# Sequence edits in a minibinder against TolA

The target was protein TolA from Gammaproteobacteria incertae sedis.

Target sequence: MKRKAAAEAKRKAEAKRKAAAEAKRKAEAKRKAEAAAQVAREQELQAQLAAEQNSRQLDRYTIAIRQQIERSWLRPPNTGEGLACVVRVRLLPGGEVMPGSVRVLRSSGNGAFDRSVESAVYKASPLPVPSGGLFESFRDLRLEFEPEG

Starting binder sequence: DFPVPQGGNYSPAEMKIFYQMQRAQQAFNKKVRKLNKGFIKKLRALQAEGTKKSKKQEKKLDKKHWKQYAKILKPHMKKMGKLKKRLRAVQAQ

Modelled complex:
């Protein structure tokens, strides 16, 4: 009777300590996982905010580039309806148009129109561009110009 | 180009930092223009040659120009980052 009761009490005490140790490890692992998840959410939010700011800057510079080219653009008369000219433009840092880099990717179907666009791009040089890392988004541009803007 | 802000109430300490940023940007822009002038001169010479070999050399010249620009850009970005840190610290007062 006495040895059986002592052995059972020892097994109960050991089982309780093992359960408490496991509960402690589970609680610590849960706290670690929750902290890591919170850090990950915060990092994702910061990345989303930075991406949105960069997108707004890209839009502002794209608008400014187009406006500056259009101010230099002498549109020829009778250029046909609905045909857009798409040009590739390569820029140096600071916004200078690389000599010989303006290339018609898609013709409007009117050579005079296409040439007027090429001339306007060169006349507008240097184009407004950001300095630093964001310039990489403006190094190689594709610009679309319609007969009636 | 880094225009000094207008139409706000900025402290003398803030205005000093804005002018420092403007001067740093102007010095950087001057270095970039000088680098581009040399690049354009060499590029036009290769374009006038117009051979298969010179077109290969144009690509090498472009890669070299980009590396040279990166060497000018890196210290400029570091300087502007330090100035932006100082500006935020002054504004937090």
């Amino acid at each position: 009777m006495k040895r059986k009761a002592a052995a059972e009490a020892k097994r109960k005490a050991e089982a309780k300590r093992k359960a408490a140790a496991e509960a402690k490890r589970k609680a610590e692992a849960k706290r670690k996982a929750e902290a890591a998840a919170q850090v990950a959410r915060e990092q994702e939010l910061q990345a989303q905010l930075a991406a949105e700011q960069n997108s707004r800057q890209l839009d502002r510079y794209t608008i400014a580039i187009r406006q500056q080219i259009e101010r230099s653009w002498l549109r020829p008369p009778n250029t046909g309806e609905g045909l857009a000219c798409v040009v590739r433009v390569r820029l140096l840092p600071g916004g200078e148009v690389m000599p010989g880099s303006v290339r018609v990717l898609r013709s409007s179907g009117n050579g005079a129109f296409d040439r007027s666009v090429e001339s306007a791009v060169y006349k507008a040089s240097p184009l407004p561009v950001p300095s630093g890392g964001l310039f990489e988004s403006f190094r190689d541009l594709r610009l679309e110009f319609e007969p009636e803007g | 180009d880094f225009p000094v802000p207008q139409g706000g109430n900025y402290s003398p300490a803030e205005m000093k930092i804005f002018y420092q940023m403007q001067r740093a940007q102007q010095a950087f822009n001057k270095k970039v223009r000088k680098l581009n002038k040399g690049f354009i001169k060499k590029l036009r010479a290769l374009q006038a040659e117009g051979t298969k070999k010179s077109k290969k050399q144009e690509k090498k010249l472009d890669k070299k120009h980009w590396k040279q620009y990166a060497k000018i850009l890196k210290p400029h970005m570091k300087k502007m980052g330090k100035l932006k840190k100082r500006l935020r610290a002054v504004q937090a007062q």

All structures and effects on binding described here were predicted by a computational model, and none was measured in a laboratory.

## F39M and Y69G

The first mutant combined F39M in binder helix 1 with Y69G in helix 2, and ranked far lower than the starting design, which remained the baseline (the best design so far). F39 had rested against target L92 and M98, and Y69 against target P93. Without these rings, the binder could not be placed reliably. Lost packing, or a helix loosened by glycine, may have been responsible, but the two edits could not be judged separately.

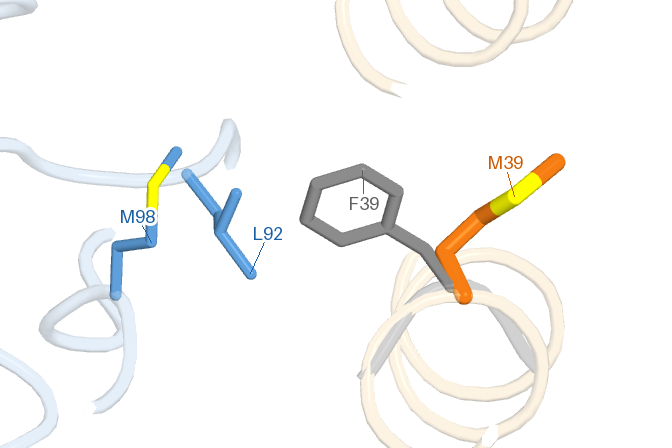
F39M near target L92 and M98, with the mutant laid onto the earlier pose, the old side chain gray, the new one orange and target residues blue. Only one of the repeated predictions is pictured each time, with dashes for its possible hydrogen bonds; only those that persist from model to model count as bonds in the text.

## L73A

L73A, in helix 2, was predicted to bind far worse and was discarded. Leucine had lain against target G132, whereas alanine made no consistent contact. A large nonpolar side chain may have been needed here, either to reach the target loop or to support the binder's own helices.

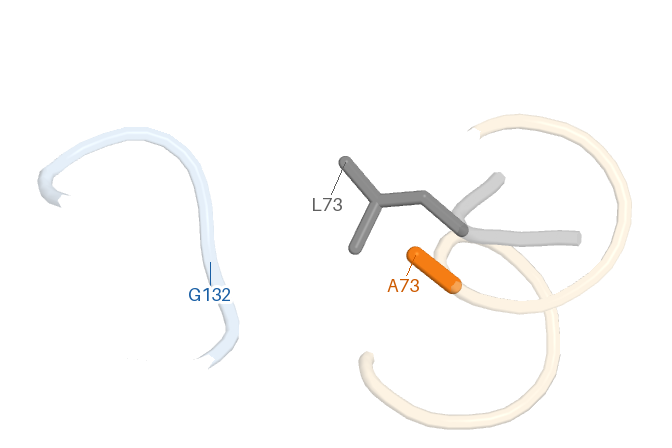
The L73A edit beside target G132.

## D62E

The helix 2 edit D62E was predicted to improve binding, and this mutant became the baseline. Glutamate kept the salt bridge that aspartate had made with target R90 and also packed against target M98. Its extra methylene plausibly supplied the reach to do both. Elsewhere, binder L43 and H65 lost their packing against target M98 and P93, respectively.

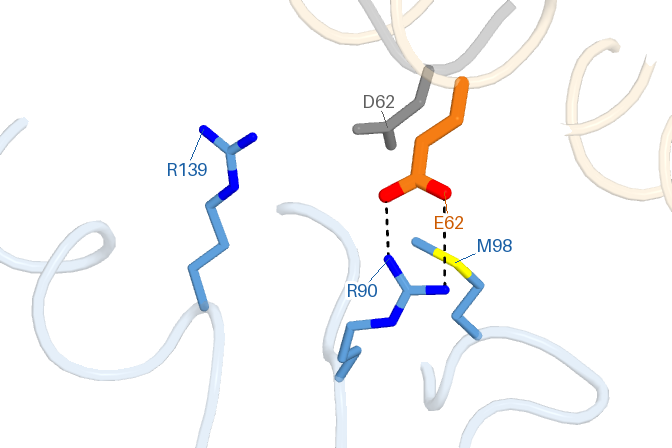
D62E with target R90, M98 and R139.

## V32L and W66Q

Pairing V32L in helix 1 with W66Q in helix 2 left the ranking about the same, and neither edit was kept. Leucine met target P93 as valine had. W66 had covered target P93, F135 and R139, while glutamine only grazed R139. Binder L43 and H65 regained their earlier packing, and binder M77 lost contact with target G133. These gains and losses may have offset one another.

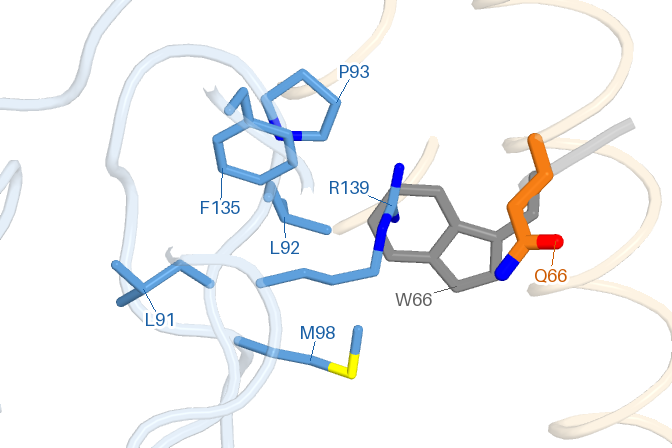
W66Q among target L91, L92, P93, M98, F135 and R139.

## F28L

With F28L in helix 1, the design was expected to be a far weaker binder, so the baseline stood. F28 had only brushed target G132, yet the mutant had no dependable placement on the target. So light a contact did not explain the result; the ring may instead have supported the binder's fold.

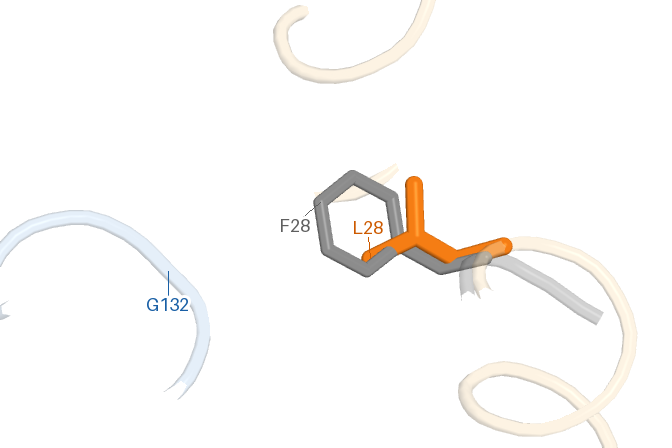
F28L near target G132, with the mutant superimposed on the earlier pose.

## N36E

N36E, in helix 1, was predicted to impair binding severely and was dropped. Asparagine had packed against target L92 and formed hydrogen bonds to target E96 and the backbone of P93. The mutant's position on the target was uncertain. Charged glutamate cannot donate hydrogen bonds as an amide does, and it was probably also repelled by E96.

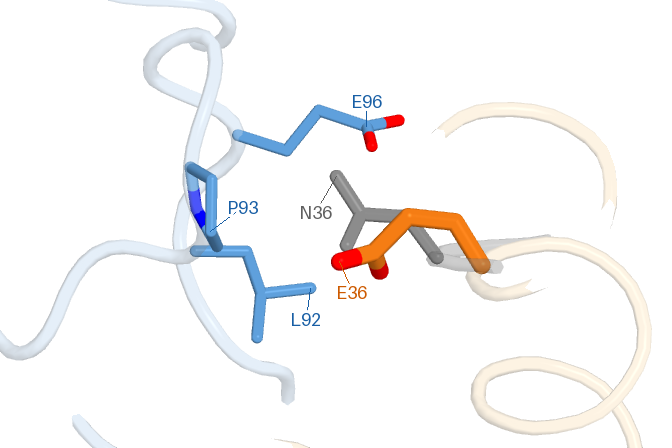
N36E near target L92, P93 and E96, with the mutant overlaid on the earlier pose.

## F39I

The helix 1 mutant F39I ranked far lower than the baseline and was set aside. Phenylalanine had spanned target L92 and M98, but isoleucine reached only L92. Nonpolar character alone was apparently insufficient, and the patch seemed to favor the length and flat face of a ring. The earlier mutant containing F39M was consistent with this reading.

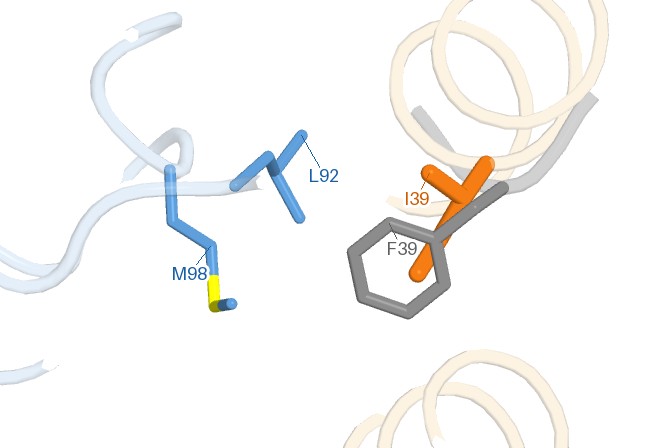
F39I alongside target L92 and M98.

## W66I

Introducing W66I into helix 2 gave a mutant predicted to bind worse, and tryptophan was retained. In place of the packing against target P93, F135 and R139, isoleucine made only glancing contact with target L92, and the binder sat differently. Since glutamine had been tolerated alongside V32L, the cause may have been isoleucine's branched, wholly nonpolar side chain more than the missing ring.

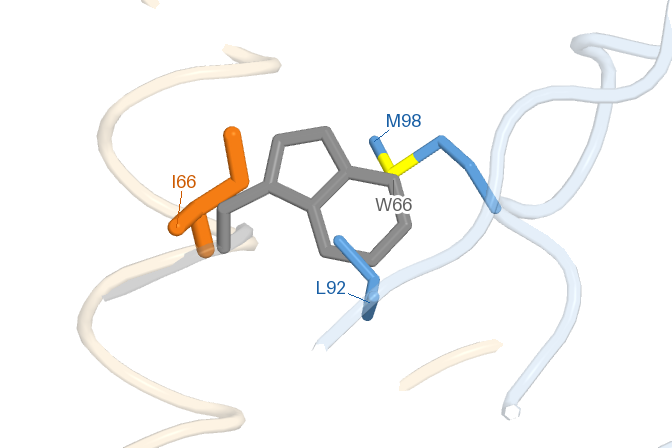
W66I near target L92 and M98, with the old binder laid onto the new pose.

## V32I and H65Y

Together, V32I in helix 1 and H65Y in helix 2 ranked higher, and both entered the baseline. Isoleucine preserved valine's contact with target P93. Histidine had only skimmed target L92 and P93, whereas the larger tyrosine ring settled against both. Binder M77 also shifted from target G133 to G132. Fuller coverage of the nonpolar L92 and P93 was a plausible explanation, although neither edit was tested alone.

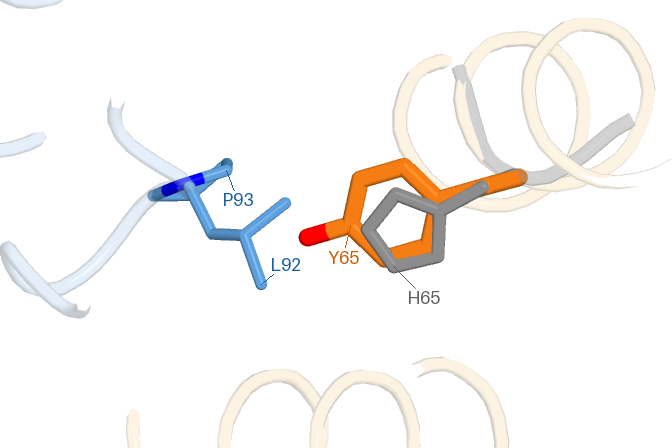
H65Y beside target L92 and P93.

## Y65W

Y65W, in helix 2, was predicted to bind far worse than the new baseline and was not adopted. Tyrosine had fitted against target L92 and P93, but with tryptophan no reliable arrangement of the complex emerged. The wider double ring may have been too bulky for this site, or the tyrosine hydroxyl may have mattered in a way the contacts did not reveal.

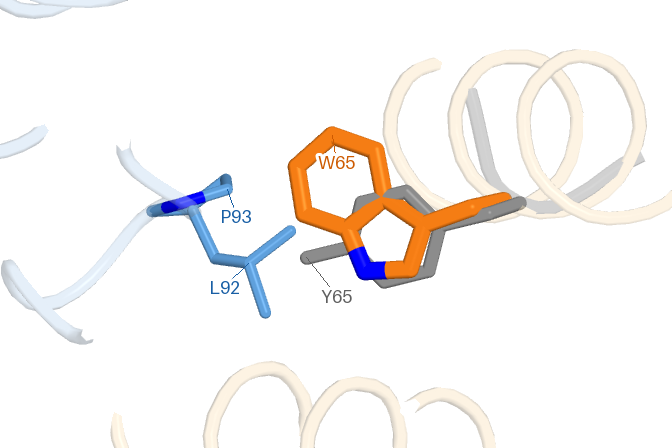
Y65W near target L92 and P93, with the mutant placed on the earlier pose.

## W66E

The helix 2 mutant W66E ranked about level with the baseline, which was kept. Tryptophan's packing against target P93, F135 and R139 gave way to a salt bridge with R139. Binder I40 gained contact with target E96, while binder E62 and L73 lost their packing against target M98 and G132, respectively. The charge pair seemingly compensated for the ring, suggesting that a flexible polar side chain suited this site better than isoleucine had.

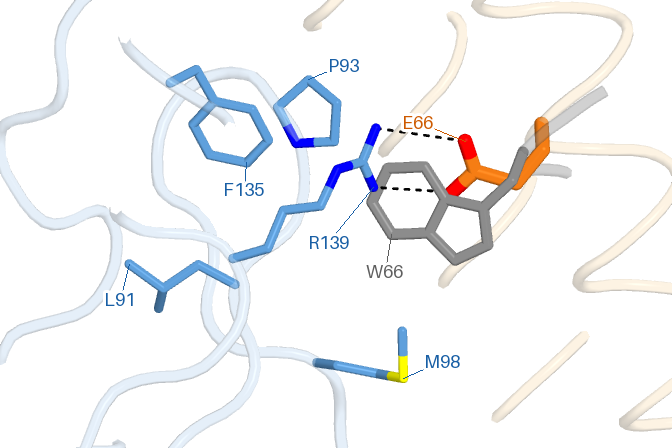
W66E among target L91, P93, M98, F135 and R139.

## I40V

I40V, in helix 1, made little difference to predicted binding and was not carried forward. Isoleucine had touched target L92 and P99, and the shorter valine kept only P99. The hydrogen bond from binder N36 to target E96 also disappeared, as did the packing of binder M77 against target G132. None of these lost contacts appeared essential.

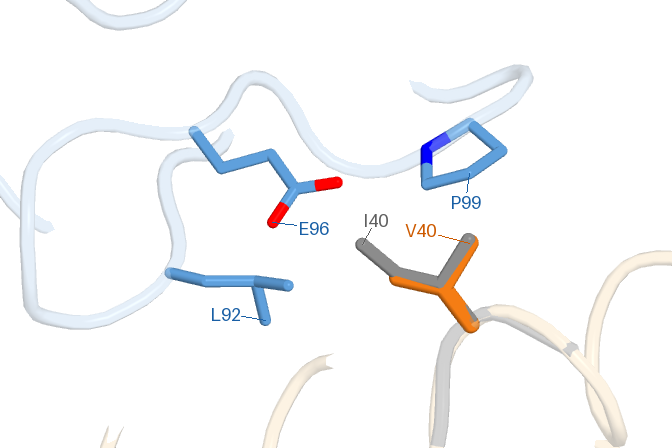
I40V with target L92, E96 and P99.

## D1Y and L73F

A mutant carrying D1Y in the N-terminal loop and L73F in helix 2 was expected to bind about as well as the baseline, and did not replace it. D1 had hydrogen-bonded to the backbone and side chain of target S131, while tyrosine found no lasting partner. Phenylalanine lay against target G132 as leucine had, and binder I40 gained contact with target E96. Taken with L73A, this suggested that bulk mattered more than exact shape at position 73.

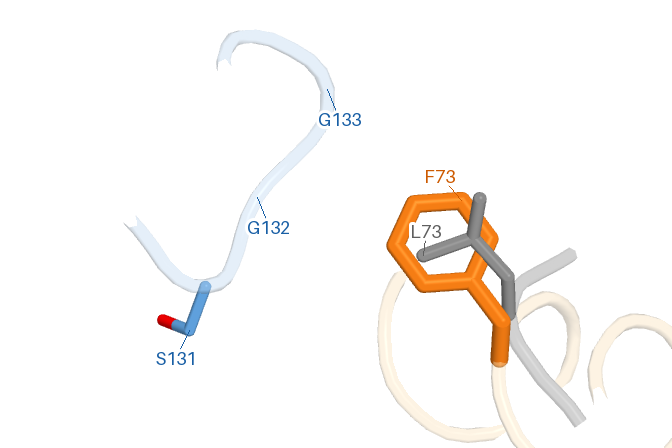
L73F beside target S131, G132 and G133.

## M77E and Q91R

The helix 2 edits M77E and Q91R left predicted binding essentially unchanged, and neither was retained. Methionine had packed against target G132, whereas glutamate made only faint contact with G132 and G133. Binder position 91 had no persistent target contact before or after. Binder L73 again lost its packing against G132 without evident cost, so that contact alone was unlikely to explain L73A.

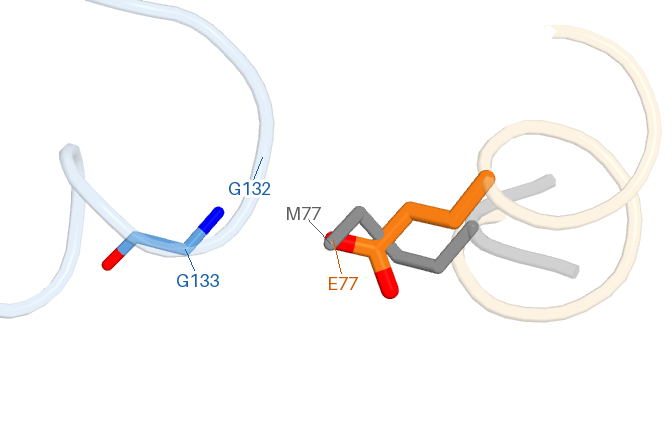
M77E next to target G132 and G133.

## N36L

N36L, in helix 1, ranked far lower, leaving the baseline in place. Asparagine had combined packing against target L92 with hydrogen bonds to target E96 and the P93 backbone; the leucine mutant could not be positioned with confidence. Leucine is similar in shape and also uncharged, so this result and N36E together pointed to a need for a hydrogen-bond donor. The backbone bond may have mattered more, since I40V had tolerated losing the bond to E96.

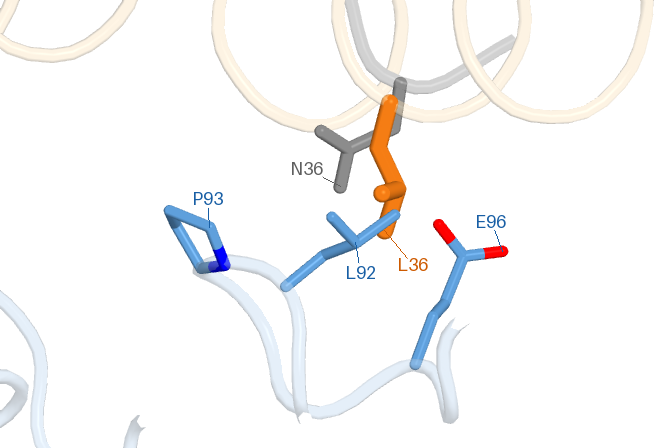
N36L near target L92, P93 and E96, with the mutant aligned to the earlier pose.

## The design carrying V32I, D62E and H65Y

The best design overall carried V32I, D62E and H65Y. It ranked far higher than the starting design, and its interface was predicted with confidence.

Final binder sequence: DFPVPQGGNYSPAEMKIFYQMQRAQQAFNKKIRKLNKGFIKKLRALQAEGTKKSKKQEKKLEKKYWKQYAKILKPHMKKMGKLKKRLRAVQAQ

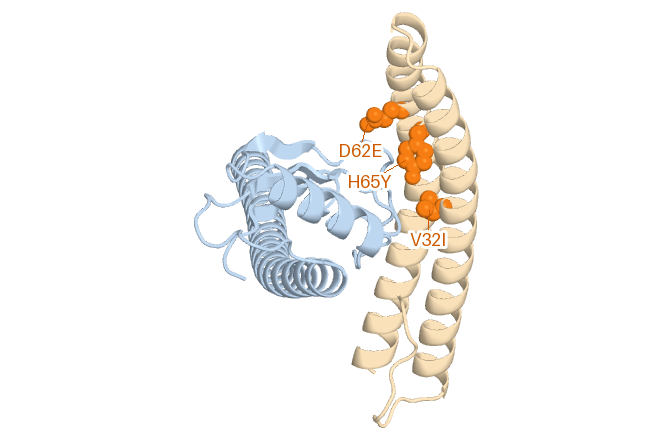
The whole final complex, with the target pale blue, the binder pale orange and side chains that differ from the start as orange spheres.

The predictions favored a binder that enclosed target L92, P93, M98 and P99 with nonpolar side chains around a polar anchor. In binder helix 1, that meant a hydrogen-bonding amide at position 36 and an aromatic ring at 39, flanked by aliphatic residues at 32 and 40. In helix 2, they favored glutamate at 62, reaching target R90 and M98, and tyrosine at 65, tested together with I32. Large nonpolar residues were also preferred at 28 and 73, possibly for structural support.

Binder positions 1, 66, 77 and 91 were more permissive, with 66 accepting tryptophan or a flexible polar residue near target R139. The predictions argued against glutamate or leucine at 36, isoleucine at 39 or 66, tryptophan at 65, smaller side chains at 28 or 73, and removing the rings at 39 and 69 together.